# Reshaping a minibinder for RecX

The target was regulatory protein RecX from Acidobacteriota: MAKRRPKLLGSEQLLEYGLRLLHARSLSSGELRLRLRRKAEREEDVAPVLARLKEYGYLNDRAFAAGFAASRLENRGFGKARVLRDLRQRRVDPAIAAESVENVYKDTEEEALVAAFLARKFRKIELSSYLKDPMRLASAYRKLRLAGFSSGASIRVLQRYAAEAGELENMEDGETEAGLDL

The starting binder was a 65-residue miniprotein: SFFFFSGYSEEEKKFVKKIRENPELKEKFYEFVSKKLGVSKEFLKSLGIFPPPPLLKEFKKELEK

Folding the sequences together gives this model.
């Protein structure tokens, strides 16, 4: 139920609104489209406004996706799958997202990223003794999967600390899927 | 406002700096962008909009004629 829609915007005001939003934060064209549609007096004005902003460089989904992926890799140490999911939630075209993530990750090796992520997440913890606990091992595995690392790379790196990590291959994907363990 | 971005080439940085430091050139820039986007110069000045590289390229071509 829309409670606060006092004024809709014509084409010029819609363009000004779009510029104001982009000045305040980085947005994909998909995100801006949704915001413009909520404010537009005429829906047909939205596409021309987006096209104009793209033409002059105020919107650039490739630059958006590349910057996003680089930031997530550098500042959070995430794997590709997580960054792709996050870009999809940011309404970036899947082909652009895939291209940008591949380019940003081209000089990375997944097992090295997994190892670095664990070192960051569990700093000052002796992992060999910590991960002997099956519940802690399973929890660490889930953290790696949520961070966007493959099952294989996650298990191979965890096996450096706990041989029992090999048994994670035999577990149902309920830990990494939307399903519940009943 | 105009500011340097990691997305600018060295040549673009120099051009943006020239625009920032020359009041007459800055006014021409706002007039150019106002005409291109169909928004007022007053709006652009109040927002402090930054010039993306494609827009800089078009402005440079305009100044050469």
């Amino acid at each position: 139920m829309a409670k606060r829609r006092p004024k809709l915007l014509g084409s010029e005001q819609l363009l000004e609104y779009g510029l104001r939003l982009l000045h305040a934060r980085s947005l994909s064209s998909g995100e801006l489209r949704l915001r413009l549609r909520r404010k537009a007096e005429r829906e047909e004005d939205v596409a021309p406004v987006l096209a104009r902003l793209k033409e002059y460089g105020y919107l650039n989904d490739r630059a958006f996706a590349a910057g996003f992926a680089a930031s997530r890799l550098e500042n959070r140490g995430f794997g590709k799958a997580r960054v792709l999911r996050d870009l999809r939630q940011r309404r970036v075209d899947p082909a652009i997202a895939a291209e940008s993530v591949e380019n940003v990750y081209k000089d990375t090796e997944e097992e090295a990223l997994v190892a670095a992520f664990l070192a960051r997440k569990f700093r000052k913890i002796e992992l060999s003794s910590y991960l002997k606990d099956p519940m802690r091992l399973a929890s660490a595995y889930r953290k790696l999967r949520l961070a966007g690392f493959s099952s294989g790379a996650s298990i191979r790196v965890l096996q450096r600390y706990a041989a029992e990590a090999g048994e994670l291959e035999n577990m149902e994907d309920g830990e990494t899927e939307a399903g519940l363990d009943l | 406002s105009f500011f340097f971005f990691s997305g600018y080439s060295e040549e673009e940085k120099k051009f943006v700096k020239k625009i920032r430091e020359n009041p007459e050139l800055k006014e021409k820039f706002y007039e150019f962008v106002s005409k291109k986007l169909g928004v007022s110069k007053e709006f652009l000045k109040s927002l402090g909009i930054f010039p993306p590289p494609p827009l800089l390229k078009e402005f440079k071509k305009e100044l050469e004629k």

The site combined a helical stretch of RecX, carrying L15, E16, L19, R20 and H23, with a neighboring patch formed by R52, Y56, G57 and Y58. Binder residues V39, F43 and L47 covered the first, while K36, L37, P52, P54, L55 and E58 gathered around the second. Binder I49 bridged the two.

All structures and binding effects described here came from model predictions, so experiments might tell a different story. Each set of replacements was made on the working design, meaning the best one so far, and judged against it.

## 1. L47Y + F50L

Binder L47, in helix 3, lay against target L19, R20 and H23, with a backbone hydrogen bond to H23. Loop residue F50 only grazed target Y58. Replacing both was expected to hurt binding, so the starting sequence stayed.

Y47 kept R20 and the hydrogen bond but stopped packing against L19 and H23. L50 made a backbone hydrogen bond to target Y58, and binder I49 reached H23. Tyrosine may have fitted the leucine's niche poorly, though either replacement could have been responsible.

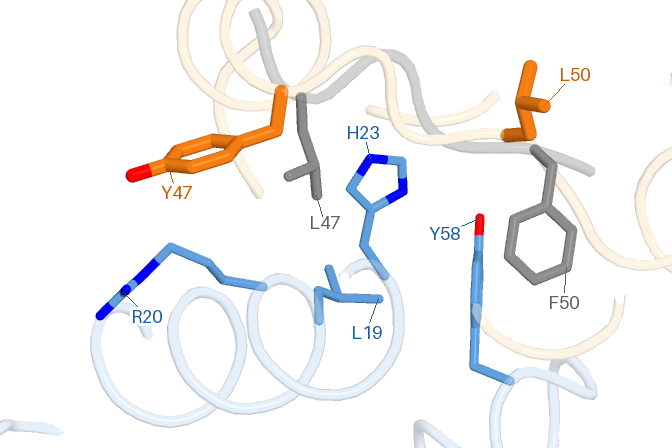
L47Y + F50L near target L19, R20, H23 and Y58, with old side chains in gray, new ones in orange and target residues in blue. Here and below, any dashes link polar atoms that lie close in one sampled model; the description keeps to bonds found in a majority of the models.

## 2. G48N + I49L

In the binder loop after helix 3, G48 had no stable partner, while I49 touched target L19 and Y58. Predicted binding was essentially unchanged, and the pair was not kept.

N48 found no partner either, and L49 touched the same two residues. One branched hydrocarbon apparently served as well as the other.

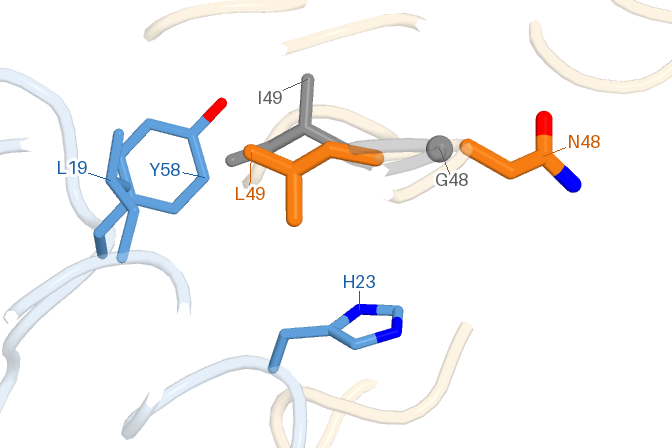
G48N + I49L with target L19, H23 and Y58.

## 3. G38Y + V39R

Following binder helix 2, G38 brushed target E12 and V39 rested on target L15 and E16. This design was expected to hurt binding severely and was dropped.

The binder could no longer be placed reliably, leaving no new contacts to interpret. Glycine permits turns that other residues resist, and arginine is far longer and more polar than valine, so either replacement might have disrupted this loop.

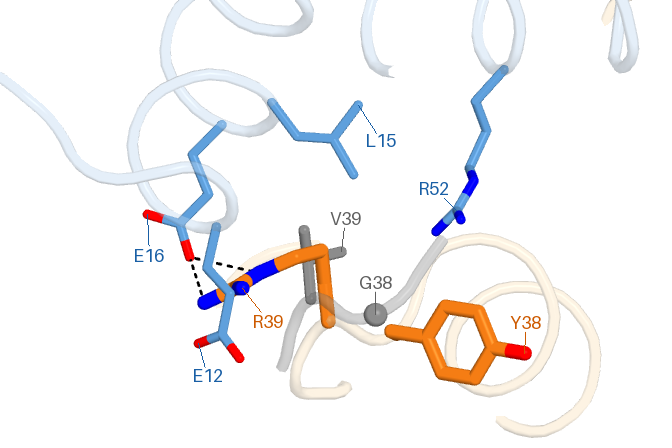
G38Y + V39R with target E12, L15, E16 and R52.

## 4. F43Y + P54I

Binder F43, in helix 3, covered target E16 and L19, and P54, in helix 4, met target Y56 and G57. The pair was expected to neither help nor hurt, and the working design stood.

Y43 lost L19 but stayed on E16 and hydrogen-bonded to its backbone. I54 made no lasting contact. The new bond may have offset the lost packing, or that packing may have mattered little.

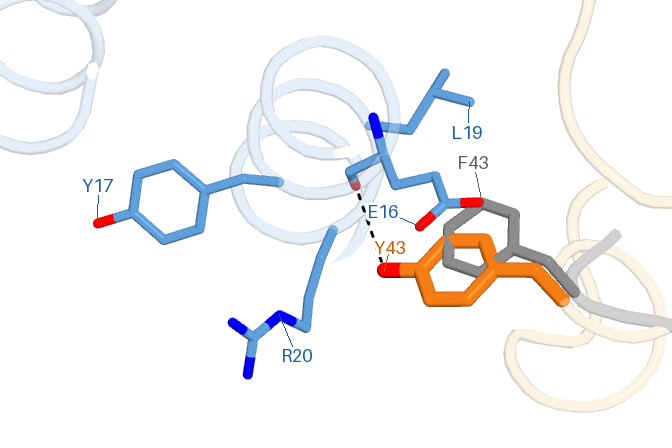
F43Y with target E16, Y17, L19 and R20.

## 5. P52F + P54G

The binder's loop proline P52 sat against target Y56, G57 and Y58, sharing the first two with P54. Removing both prolines was expected to hurt badly, and neither replacement was retained.

F52 touched only Y58, while G54 formed a hydrogen bond between its backbone and that of Y56. Prolines restrict a chain's shape, so losing two, one to flexible glycine, plausibly loosened the segment facing these tyrosines.

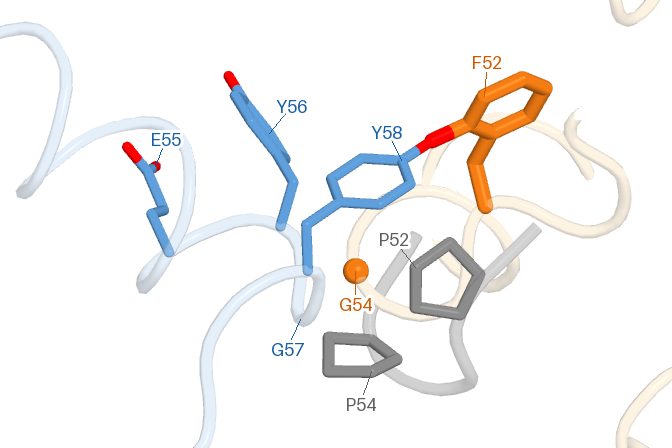
P52F + P54G with target E55, Y56, G57 and Y58.

## 6. S40D + L55K

Binder loop residue S40 skimmed target E12 and E16, while L55, in helix 4, leaned on target Y56 and Y58. These replacements were expected to hurt and were set aside.

D40 remained peripheral, and K55 held only Y56. Binder V33 picked up target Y56 and binder V39 picked up L19, but binder L47 lost R20. Lysine probably suited the aromatic patch less well than leucine, and aspartate near two glutamates may have added repulsion.

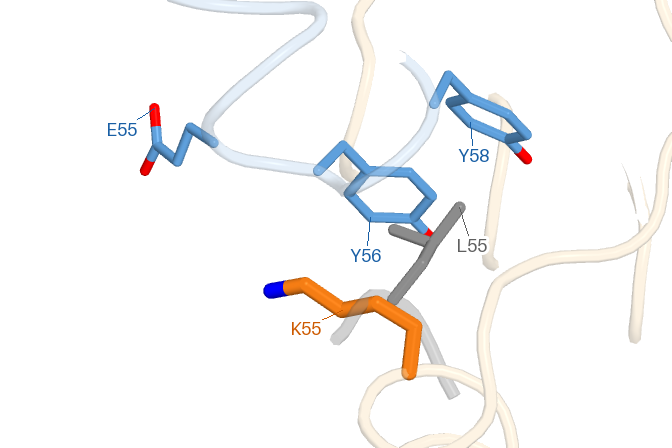
L55K with target E55, Y56 and Y58.

## 7. K36F + F43H

K36, in binder helix 2, lay along target Y56, and binder F43 covered target E16 and L19. The combination was expected to hurt binding, so it went no further.

F36 still met Y56, but H43 retained only E16. Tyrosine at 43 had also lost L19 without a net penalty, making that loss an incomplete explanation. Histidine's smaller ring and lack of a compensating hydrogen bond may have mattered, as may the removal of the lysine.

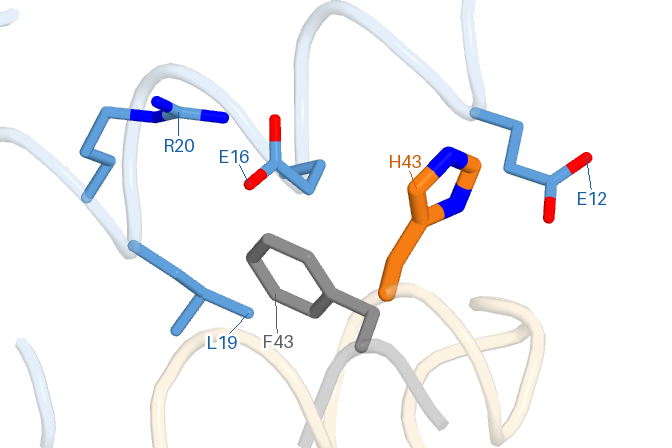
F43H with target E12, E16, L19 and R20.

## 8. F2L + S40T

F2, in the binder's N-terminal loop, had no regular contact with RecX, and S40 sat at the fringe of target E12 and E16. This pair was expected to help, and both replacements entered the working design.

The binder shifted. L2 lightly brushed target L22, G57 and Y58, and T40 grazed E16. Binder F3 gained packing on target L22, while binder L47 lost R20. With the new side chains so lightly engaged, the benefit may have come from repositioning.

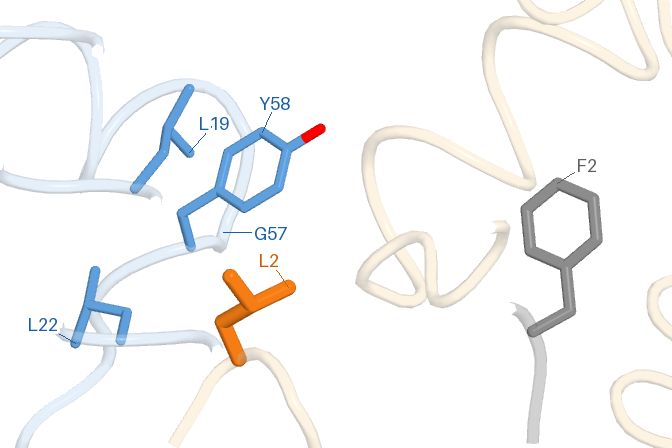
F2L with target L19, L22, G57 and Y58, the old binder overlaid on the new pose.

## 9. F3I + L47A

Binder F3 now touched target L22 and H23, and binder L47 held H23 through packing and a backbone hydrogen bond. Shrinking both was expected to hurt greatly, and the design was discarded.

I3 had no stable contact and A47 scarcely reached H23, although binder I49 gained target Y58. Weakening two contacts with H23 at once was a plausible cause, with alanine probably too short to stand in for leucine.

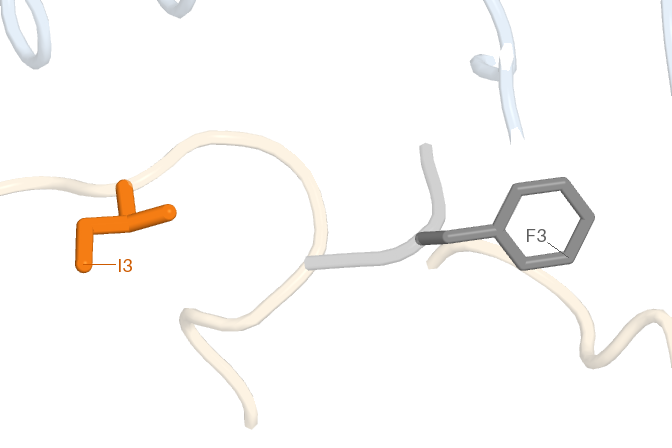
F3I with the old binder overlaid on the new pose and no target residue near enough to draw.

## 10. F3K + E12Q

Binder F3, on target L22 and H23, was replaced again, this time alongside the binder's own E12, a helix 1 residue outside the interface. The result was expected to help binding and became the working design.

Neither K3 nor Q12 engaged RecX steadily, but the pose moved again. Binder F5 gained target Y58, binder L37 gained L19, and binder F50 gained L22. Giving up one aromatic contact may have let other hydrophobic residues settle in, though neither replacement could be credited alone.

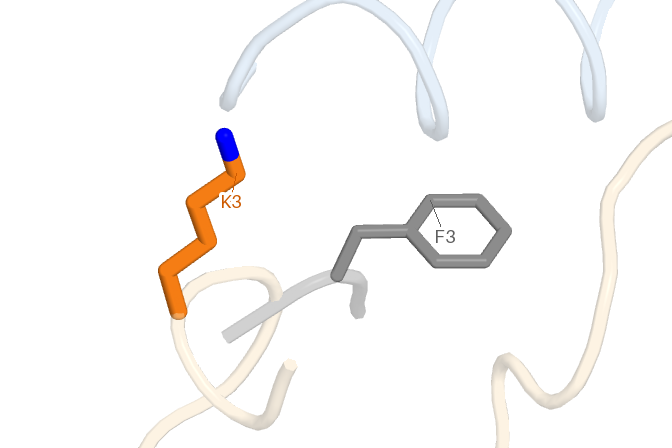
F3K with the old binder superimposed on the new pose and no target residue within drawing range.

## 11. L37I + F50L

In this pose, L37 in binder helix 2 spanned target L19, Y56 and Y58, while binder F50 spanned L22, H23 and Y58. The two replacements were expected to hurt and were not adopted.

I37 packed only against Y56, with a backbone hydrogen bond to target R52, and L50 was left with a backbone hydrogen bond to Y58. Binder I49 gained L19 and Y58, but binder F43 lost R20 and binder E58 lost Y56. Both original side chains had bridged the halves of the site, a role their replacements seemed unable to fill.

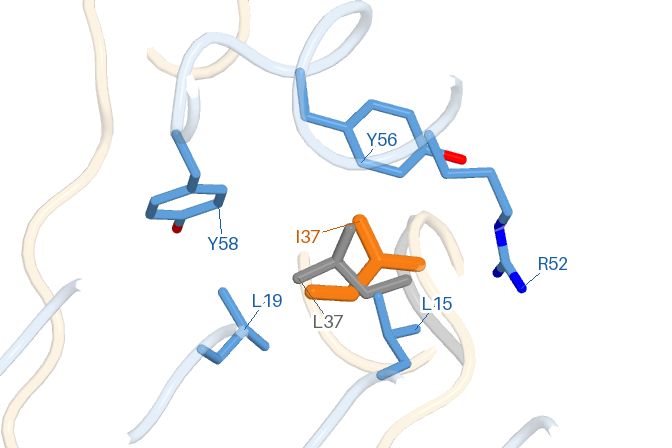
L37I with target L15, L19, R52, Y56 and Y58.

## 12. F5Y + F50L

Binder loop residues F5 and F50 both touched target Y58, with F50 also covering L22 and H23. Exchanging them was expected to hurt, leaving the working design as it was.

Y5 lost steady contact, and L50 only skimmed Y58. Binder F4 and I49 moved onto Y58, I49 also reached L19, and binder P54 lost G57. Every design containing F50L had fared worse, suggesting that the broad ring mattered, although it was never replaced alone.

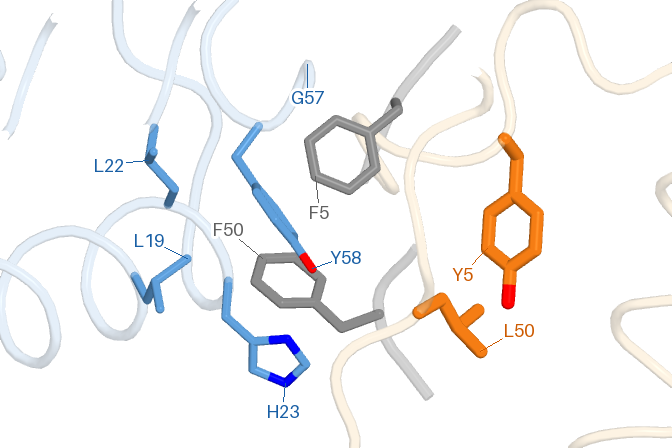
F5Y + F50L with target L19, L22, H23, G57 and Y58.

## 13. K18E + I49L

Neither binder K18, in helix 1, nor I49 had a stable partner in the working design. Their replacement was expected to make little difference and was not carried forward.

Both new residues stayed off the target. Binder L55 gained a backbone hydrogen bond with target Y56, while binder L47 lost L19 and binder E58 lost Y56. The charge reversal was probably too remote to matter.

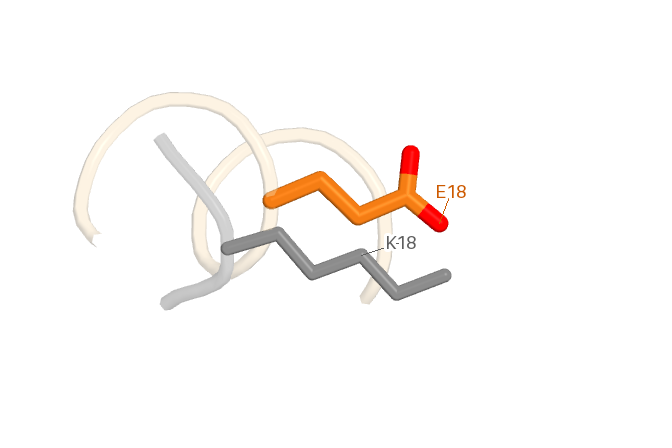
K18E, with no target residue close enough to show.

## 14. K35R + I49L

Binder K35, in helix 2, lacked any lasting contact with RecX, as did I49. Predicted binding held about level, so the working design remained.

R35 and L49 were equally unengaged. Preserving charge at one position and hydrophobicity at the other likely left the interface with little to respond to.

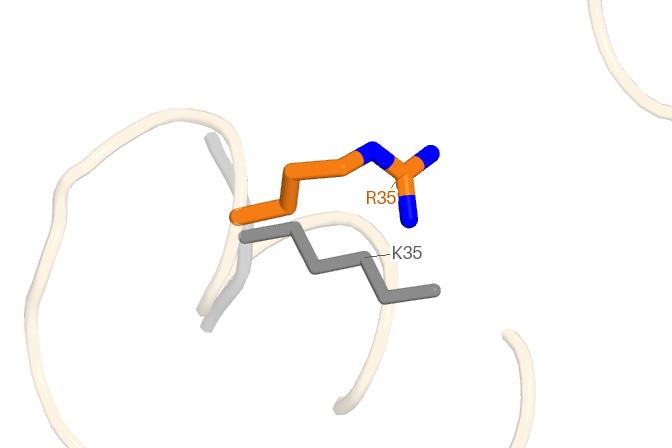
K35R, with no target residue near enough to appear.

## 15. L47H + P54D

Binder L47 was by now back against target L19, R20 and H23, with its backbone bonded to H23, and P54 met target Y56 and G57. These polar replacements were expected to hurt severely and were rejected.

H47 kept only R20 and the hydrogen bond, and D54 disengaged. Binder F4 lost target H23 and binder F50 lost L22 and Y58, although binder K36 gained a backbone hydrogen bond to Y56 and I49 reached Y58. Polar groups seemed to unsettle hydrophobic packing well beyond their own positions.

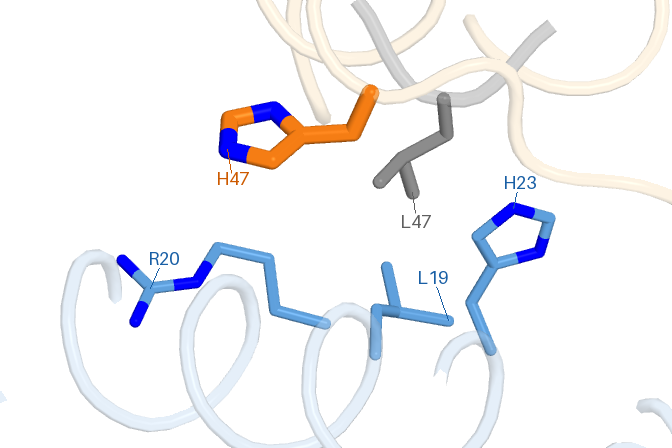
L47H with target L19, R20 and H23.

## 16. P52Y + L55F

Binder P52 rested on target G57 and Y58, and binder L55 on Y56 and Y58. Putting aromatic rings at both positions was expected to hurt a great deal, so neither was kept.

Y52 merely brushed target H23, and F55 retained just Y56. Binder K36 traded its packing on Y56 for a backbone hydrogen bond, while binder L37 lost L19 and V39 lost L15. The larger rings probably could not fit where the compact side chains had sat.

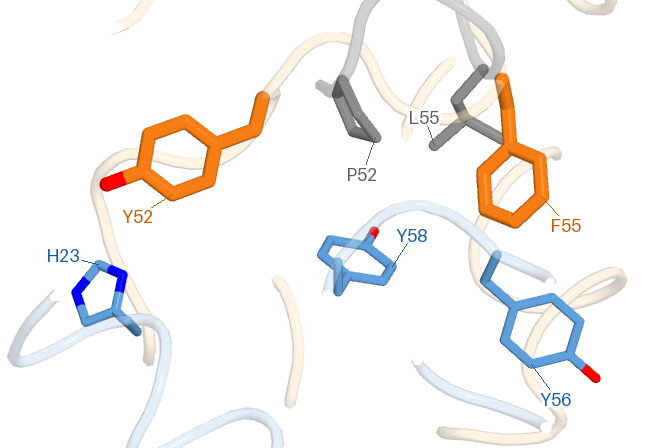
P52Y + L55F with target H23, Y56 and Y58, the old binder overlaid on the new pose.

## What the predictions favored

The best design overall came from design 10 and carried F2L + F3K + E12Q + S40T: SLKFFSGYSEEQKKFVKKIRENPELKEKFYEFVSKKLGVTKEFLKSLGIFPPPPLLKEFKKELEK

It was predicted to bind better than the starting sequence, and its interface was modelled with confidence.

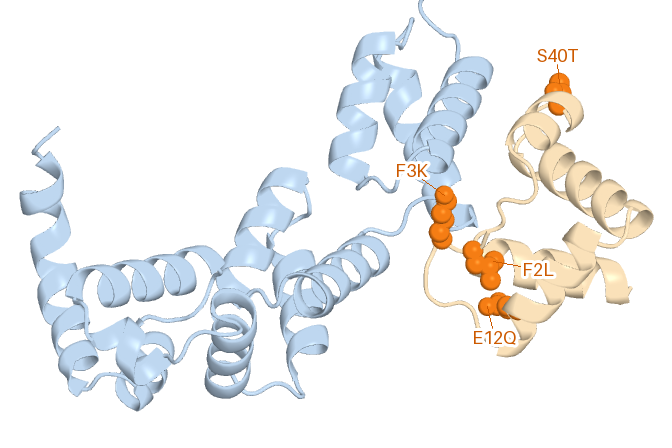
The whole final complex, with the target in pale blue, the binder in pale orange and side chains that differ from the start as orange spheres.

The predictions favored a hydrophobic surface joining the target's L19–H23 stretch to its Y56 and Y58. On the binder, that meant leucine at 37 and phenylalanine at 50 as bridges, leucine at 47 against the target helix, and compact P52 and L55 beside the tyrosines. A small G38–V39 turn and a large aromatic ring at 43 suited the end near target E16, while binder F4, F5, K36, P54 and E58 added further packing.

Designs fared worse when they put bulk into that turn, replaced P52, gave position 55 a charge or a ring, or exchanged L47 for something smaller, aromatic or polar. Because replacements came in pairs, these individual preferences remained inferences. Binder positions 18, 35, 48 and 49 tolerated what was tried. Both gains paired the removal of an N-terminal phenylalanine with another peripheral replacement, so the predictions favored keeping the hydrophobic center intact and adjusting the residues around it.